Student: A glutamate on one helix of 3-dehydroquinate dehydratase stands out at this site, a charge beside a hydrophobic patch. The binder is a nanobody.

The target sequence is: MMKILVLQGPNINMLGRRKAAHYGTVTMDEIHEQMAERAKDLGCEVTFFQSNHQGSLVDEVQERREDVDGIILNPAGLTGVGYSLRDAVEDSGLPMVEVHLSNIHAREEFRRHSCFSAIAVALVAGFRWRGYIAALEMLVATIREADKG

The starting nanobody is: QVQLQESGGGLVMTGGSLRLSCAVSGRYLSRYVIAWFRQAPGKEREFVSGMRILFGDTYSADSVKDRFTISRDKTKNTVYLQMNSLKPEDTAVYYCAAGISTISMLISGADLYIYWGQGTQVTVSS

A model of the two together, with the target as the first chain:
């Protein structure tokens, strides 16, 4: 059974406790619940990890790289600076879809530069929590099309 | 991990054709490049042709790109090397290998490949 690692960067655990203008009111746990329900329908498994510490995210990738088949990553505040995590994901060879709740290209200039985008299969931005569902569906379909047998 | 086994080598005349097969075992191979290398007597292994499994895109060494084609049968989990217009210079042991794929670059150095088959001999006679 296909297994997808969902990685959530700094502060994503605070969704639903911040003002809703950029992110809405949906919590991280509600997003994870929606993803697990969709994964069940797709016939795949998801596992979740969130940390405010880049090193912990690096460790999670390194530990799971032989157990999972793909990554969905919201790097959050690490987007422009998360080079260690970027390298860990690239070294894993795992296909990764980068997700952002807001459209980072419609915000401040410094938010538009992702150190992950060049190693991502795709980037999904601006659909808030629904972007995670879209990323899951697209990544699973892409892996299955490559491995159909 | 990944296991690779080549077959289909043999003796063929100059100008002839041959198709090599690489049986690939492993689960969800999308993180890998599967590639063919060859080694002539007294020479280093050289890259021939490769395929990034996730996207199915292929790339070949300049010396063979108009004569050799890499392809894959997903249902048999087999990667092929179709060799046409063979020359005596193509005589070598041909190896199937797997390396970690990256989005940003295509890998062709033998030292970047982790898993190797045992090889199959191709001999092209005059």
């Amino acid at each position: 059974m296909m297994k997808i690692l969902v990685l959530q960067g700094p502060n994503i655990n605070m969704l639903g406790r911040r003002k809703a203008a950029h992110y809405g009111t949906v919590t991280m746990d509600e997003i994870h619940e929606q993803m697990a329900e969709r994964a069940k329908d797709l016939g795949c498994e998801v596992t979740f990890f969130q940390s405010n510490h880049q090193g912990s995210l690096v460790d999670e990738v390194q530990e799971r790289r032989e157990d999972v088949d793909g990554i969905i990553l919201n790097p959050a505040g690490l987007t422009g600076v998360g080079y260690s995590l970027r390298d860990a994901v690239e070294d894993s060879g795992l296909p990764m879809v980068e997700v952002h709740l807001s459209n980072i290209h419609a915000r401040e200039e410094f938010r538009r530069h992702s150190c992950f985008s060049a190693i991502a299969v795709a980037l999904v931005a601006g659909f808030r929590w629904r972007g995670y569902i879209a990323a899951l569906e697209m990544l699973v379909a892409t892996i299955r099309e490559a491995d159909k047998g | 991990q990944v296991q690779l086994q080549e077959s289909g080598g043999g003796l063929v005349m100059t100008g002839g054709s041959l198709r090599l097969s690489c049986a690939v075992s492993g689960r969800y191979l999308s993180r890998y490049v599967i590639a063919w290398f060859r080694q002539a007597p007294g020479k280093e292994r050289e890259f021939v042709s490769g395929m990034r499994i996730l996207f199915g895109d292929t790339y070949s060494a300049d010396s063979v790109k108009d004569r050799f084609t890499i392809s894959r049968d997903k249902t048999k989990n087999t990667v092929y090397l179709q060799m046409n217009s063979l020359k005596p210079e193509d005589t070598a042991v041909y190896y199937c290998a797997a390396g970690i794929s990256t989005i940003s670059m295509l890998i062709s150095g033998a030292d970047l490949y982790i898993y190797w088959g045992q090889g199959t001999q191709v001999t092209v006679s005059s």

How do they meet?

Tutor: That glutamate is target E90, touched by binder T102 and S104. Binder L54, F55 and I103 cover the patch formed by target P95, I119, V121 and T142. Numbering is sequential along each chain. Structures and binding outcomes alike are predictions from a modeled interface, not measurements.

Student: Binder M105, in CDR3, has no steady target contact. What does M105R do?

Tutor: The mutant is a better predicted binder and becomes the template, the design that further substitutions build on. R105 has no steady partner either, though binder Y28 gains packing against target I143. The contacts don't clearly explain the gain.

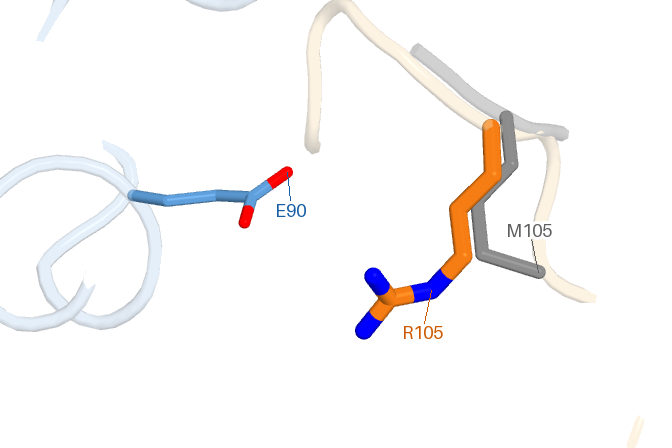
M105R is shown with target E90, the old side chain in gray, the new in orange and the target in blue. The close-ups each come from a single predicted structure, whose polar contacts are dashed; a bond that most other predictions lack is treated as absent in the text.

Student: What about I53W with G109P? Binder I53, in CDR2, grazes target A146, while G109, in CDR3, makes no lasting contact.

Tutor: The pair underperforms badly in silico, and no reliable pose emerges. Tryptophan's bulk or proline's rigidity may distort a loop, but their effects can't be separated.

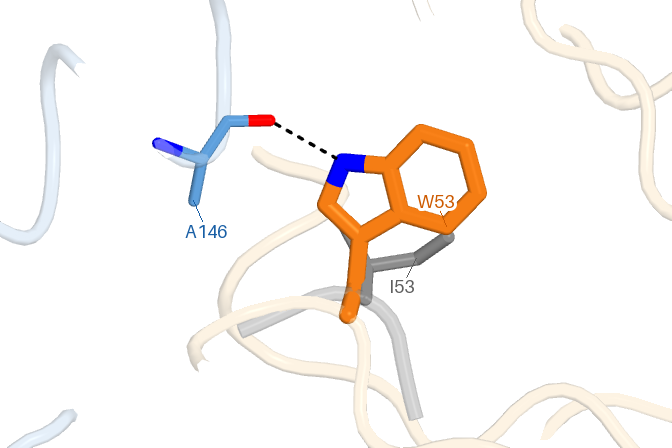
I53W is shown with target A146.

Student: Binder I103, in CDR3, rests against target I119. How does I103Y fare?

Tutor: It is predicted to be about neutral, so the template keeps isoleucine. Tyrosine only brushes target A118, but binder L54 and F55 gain packing, which may compensate.

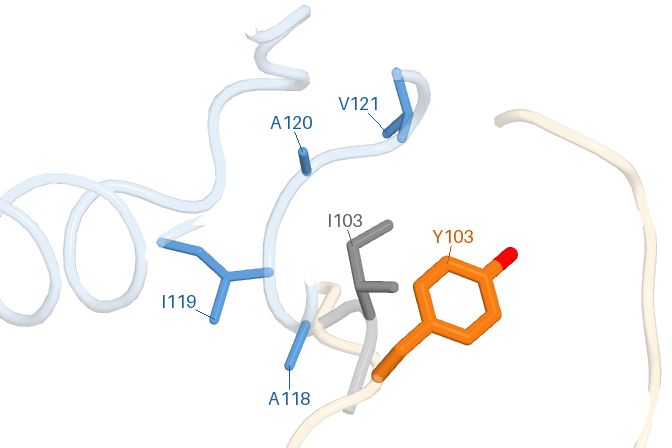
I103Y is shown with target A118 through V121.

Student: And S30R with R105S? Binder S30, in CDR1, lightly touches target P95, I143 and A146, and R105 has no steady partner.

Tutor: This mutant is expected to be a much weaker binder and can't be placed with confidence. Arginine may be too large at 30, or missed at 105.

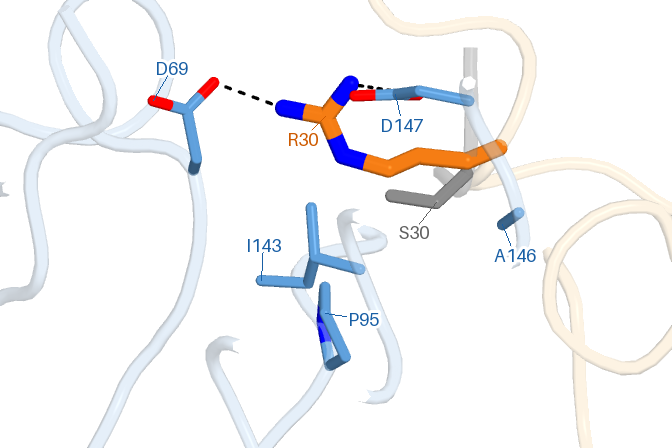
S30R is shown with target P95, I143 and A146.

Student: Suppose T102L and I103G replace the CDR3 residues lying against target E90 and I119, respectively.

Tutor: That gives a far poorer predicted binder, without a dependable pose. Glycine probably sacrifices packing and loosens the loop, while leucine removes a hydroxyl beside the glutamate. Either could matter.

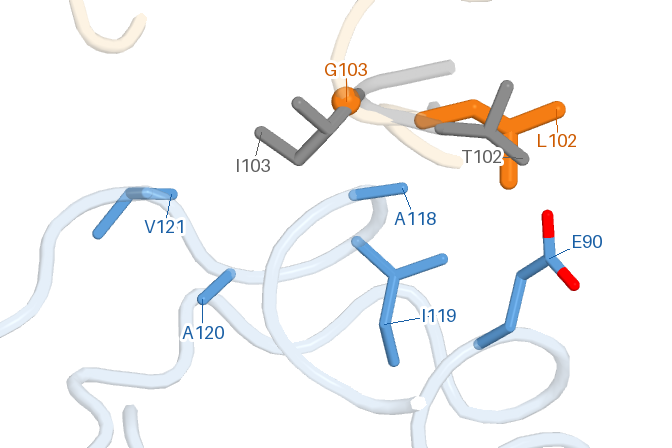
T102L and I103G are shown with target E90 and A118 through V121.

Student: What of I100L with I103L? In CDR3, I100 skims target E90 through G93, and I103 contacts target I119.

Tutor: This mutant outperforms the template in silico and replaces it, carrying M105R along. L100 packs against target S92 and G93, and L103 spans target I119, A120 and V121. Binder T102 gains a hydrogen bond to target E90 and binder F55 reaches target T142, though binder R27 loses its bond to target M1. Leucine's branching, farther from the backbone, may fit this surface better, but neither substitution earns the credit alone.

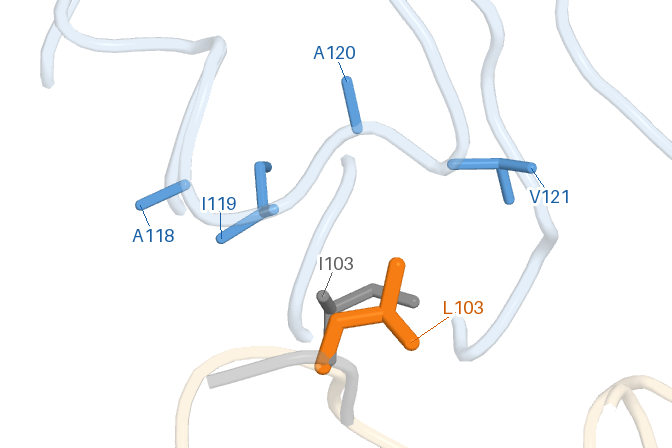
I103L is shown with target A118 through V121.

Student: Binder L54, in CDR2, sits against target P95 and T142. What happens with L54F?

Tutor: It is predicted to be strongly deleterious. The ring keeps those partners and adds target V121, L139 and I143, but binder Y28 loses target I143 and binder L100 loses target S92. The extra bulk may shift the rest of the interface.

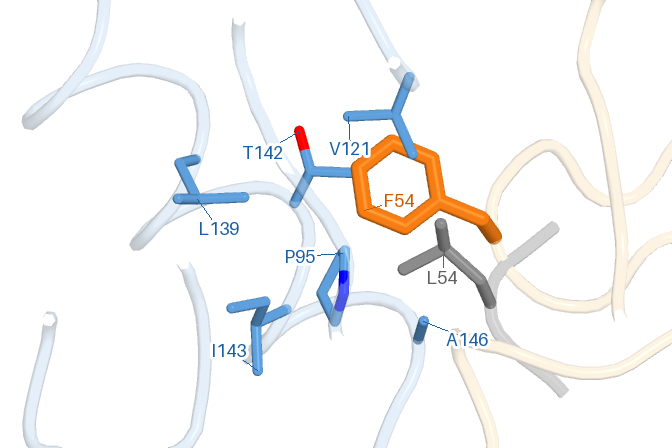
L54F is shown with target P95, V121, L139, T142 and I143.

Student: How about T102V with L103M? Binder T102 hydrogen-bonds to target E90, and L103 covers target I119 through V121.

Tutor: The mutant is a poorer predicted binder. Valine still touches E90 but has no hydroxyl to bond with it, and methionine merely grazes target A118 and I119. Both losses plausibly contribute.

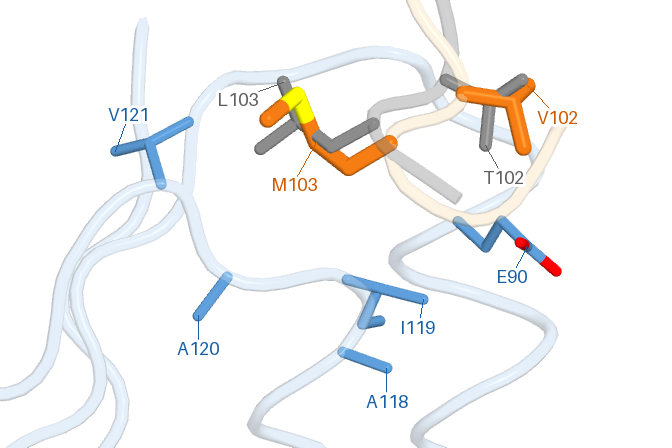
T102V and L103M are shown with target E90 and A118 through V121.

Student: Back at binder L54, against target P95 and T142, what does L54M do?

Tutor: Much weaker binding is expected. Methionine adds target V121, but binder R31 loses its packing on target G93, and the bond from binder T102 to target E90 disappears. As with phenylalanine, a longer reach here may unsettle contacts elsewhere.

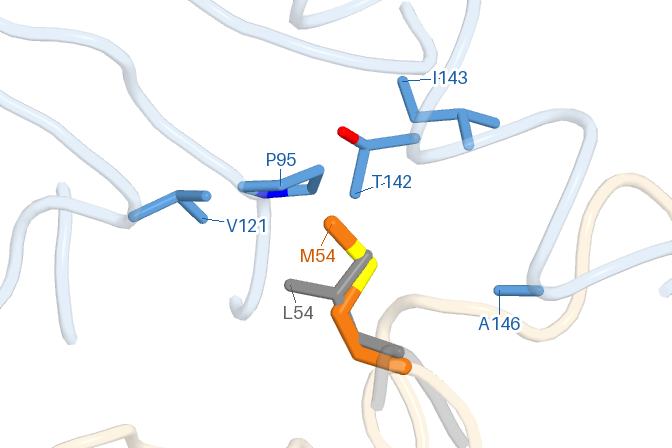
L54M is shown with target P95, V121 and T142.

Student: And L100R with L103V? Those leucines lie against target S92 and G93, and I119 through V121, respectively.

Tutor: Together they underperform in silico. R100 forms a salt bridge with target E66 and bonds to the backbone of target S92, but approaches the positive target R65. V103 retains only I119. Repulsion and reduced packing may outweigh the new bonds.

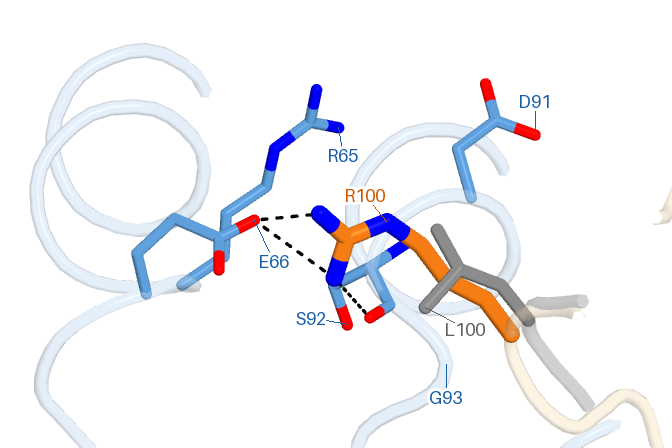
L100R is shown with target R65, E66, S92 and G93.

Student: Binder L29, in CDR1, just brushes target D147. What if L29R accompanies L103T, at the leucine covering target I119 through V121?

Tutor: The prediction is a far poorer binder. R29 makes a salt bridge with target D69 and T103 bonds to the backbone of target A118, but binder Y28 loses target M2, D69 and I143. The polar gains probably can't repay the packing lost in both loops.

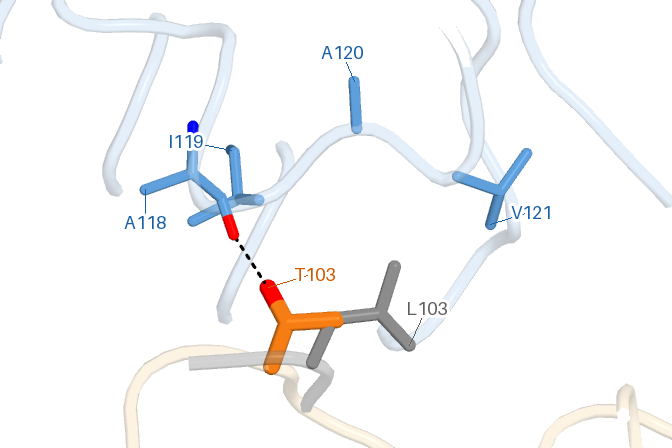
L103T is shown with target A118 through V121.

Student: What does L103E alone do on that same target stretch?

Tutor: It is predicted to be highly deleterious. Glutamate holds only target I119, and binder F55 loses target V121. A charge is likely costly on this nonpolar surface, where it sheds water without finding a partner.

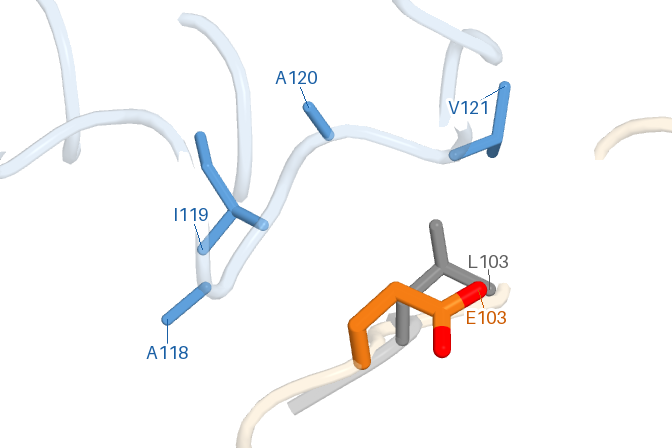
L103E is shown with target A118 through V121.

Student: Consider Y28V with L54M. Binder Y28, in CDR1, nestles among target M2, D69, I143 and D147, with a backbone hydrogen bond to D147. L54 touches target P95 and T142.

Tutor: This mutant underperforms severely in silico, with no trustworthy pose. Valine probably can't fill the ring's space, but L54M already fares badly alone, so the cost of Y28V is unclear.

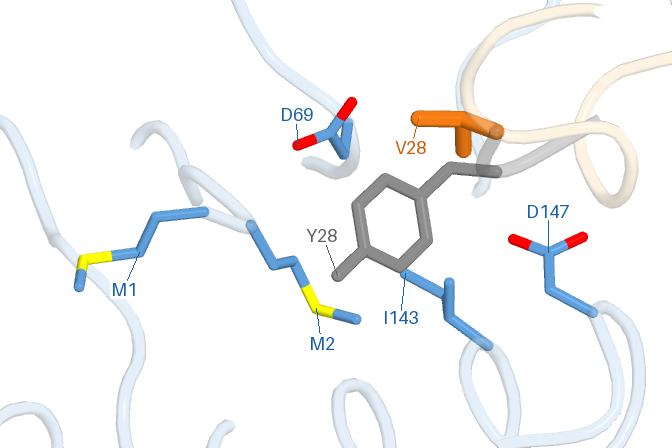
Y28V is shown with target M2, D69, I143 and D147.

Student: What about L100I with R105E? L100 meets target S92 and G93, and in this template R105 forms a salt bridge with target E90.

Tutor: A much weaker binder is expected, and its placement is uncertain. E105 would plausibly repel E90, though returning to isoleucine may also cost packing.

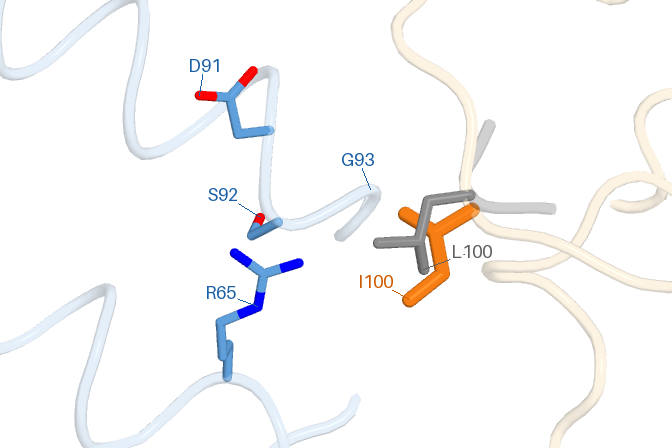
L100I is shown with target R65, D91, S92 and G93.

Student: And L29S, at the binder leucine that grazes target D147?

Tutor: It is a far poorer predicted binder. Serine hydrogen-bonds to D147, but binder Y28 loses packing against target M2, I143 and D147. Y28 also suffers in the mutant containing L29R, suggesting that leucine holds its neighbor in position.

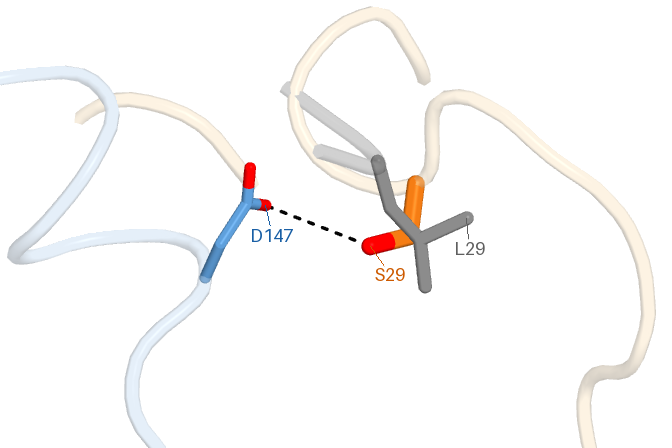
L29S is shown with target D147.

Student: Which design comes out best overall?

Tutor: The template carrying I100L, I103L and M105R is a far better predicted binder than the start, with a moderately confident modeled interface. Its sequence is: QVQLQESGGGLVMTGGSLRLSCAVSGRYLSRYVIAWFRQAPGKEREFVSGMRILFGDTYSADSVKDRFTISRDKTKNTVYLQMNSLKPEDTAVYYCAAGLSTLSRLISGADLYIYWGQGTQVTVSS

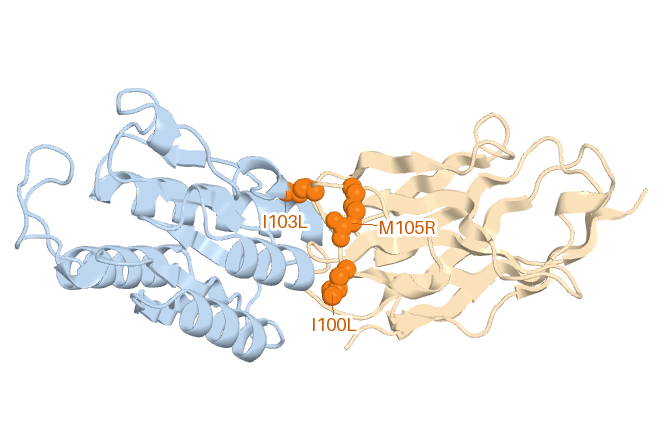
The final complex shows the target in pale blue, the binder in pale orange and the side chains changed from the start as orange spheres.

Student: So what does this target want from a binder?

Tutor: The predictions favor well-fitted hydrophobic side chains with polar partners for target E90. In CDR3, that means leucine at 100 against target S92 and G93, leucine at 103 across target I119 through V121, and hydroxyls at 102 and 104 plus arginine at 105 around E90. In the other loops, they favor an aromatic Y28, apparently braced by L29, and leucine at 54 against target P95 and T142. Binder F55 adds packing, and R31, R72 and K74 bond to the target backbone, though no substitution tests these or S104.

The predictions disfavor phenylalanine or methionine at 54, polar residues at 29, and negative charge at 103 and probably 105. They also caution against gaining a hydrogen bond or salt bridge at the expense of the surrounding packing.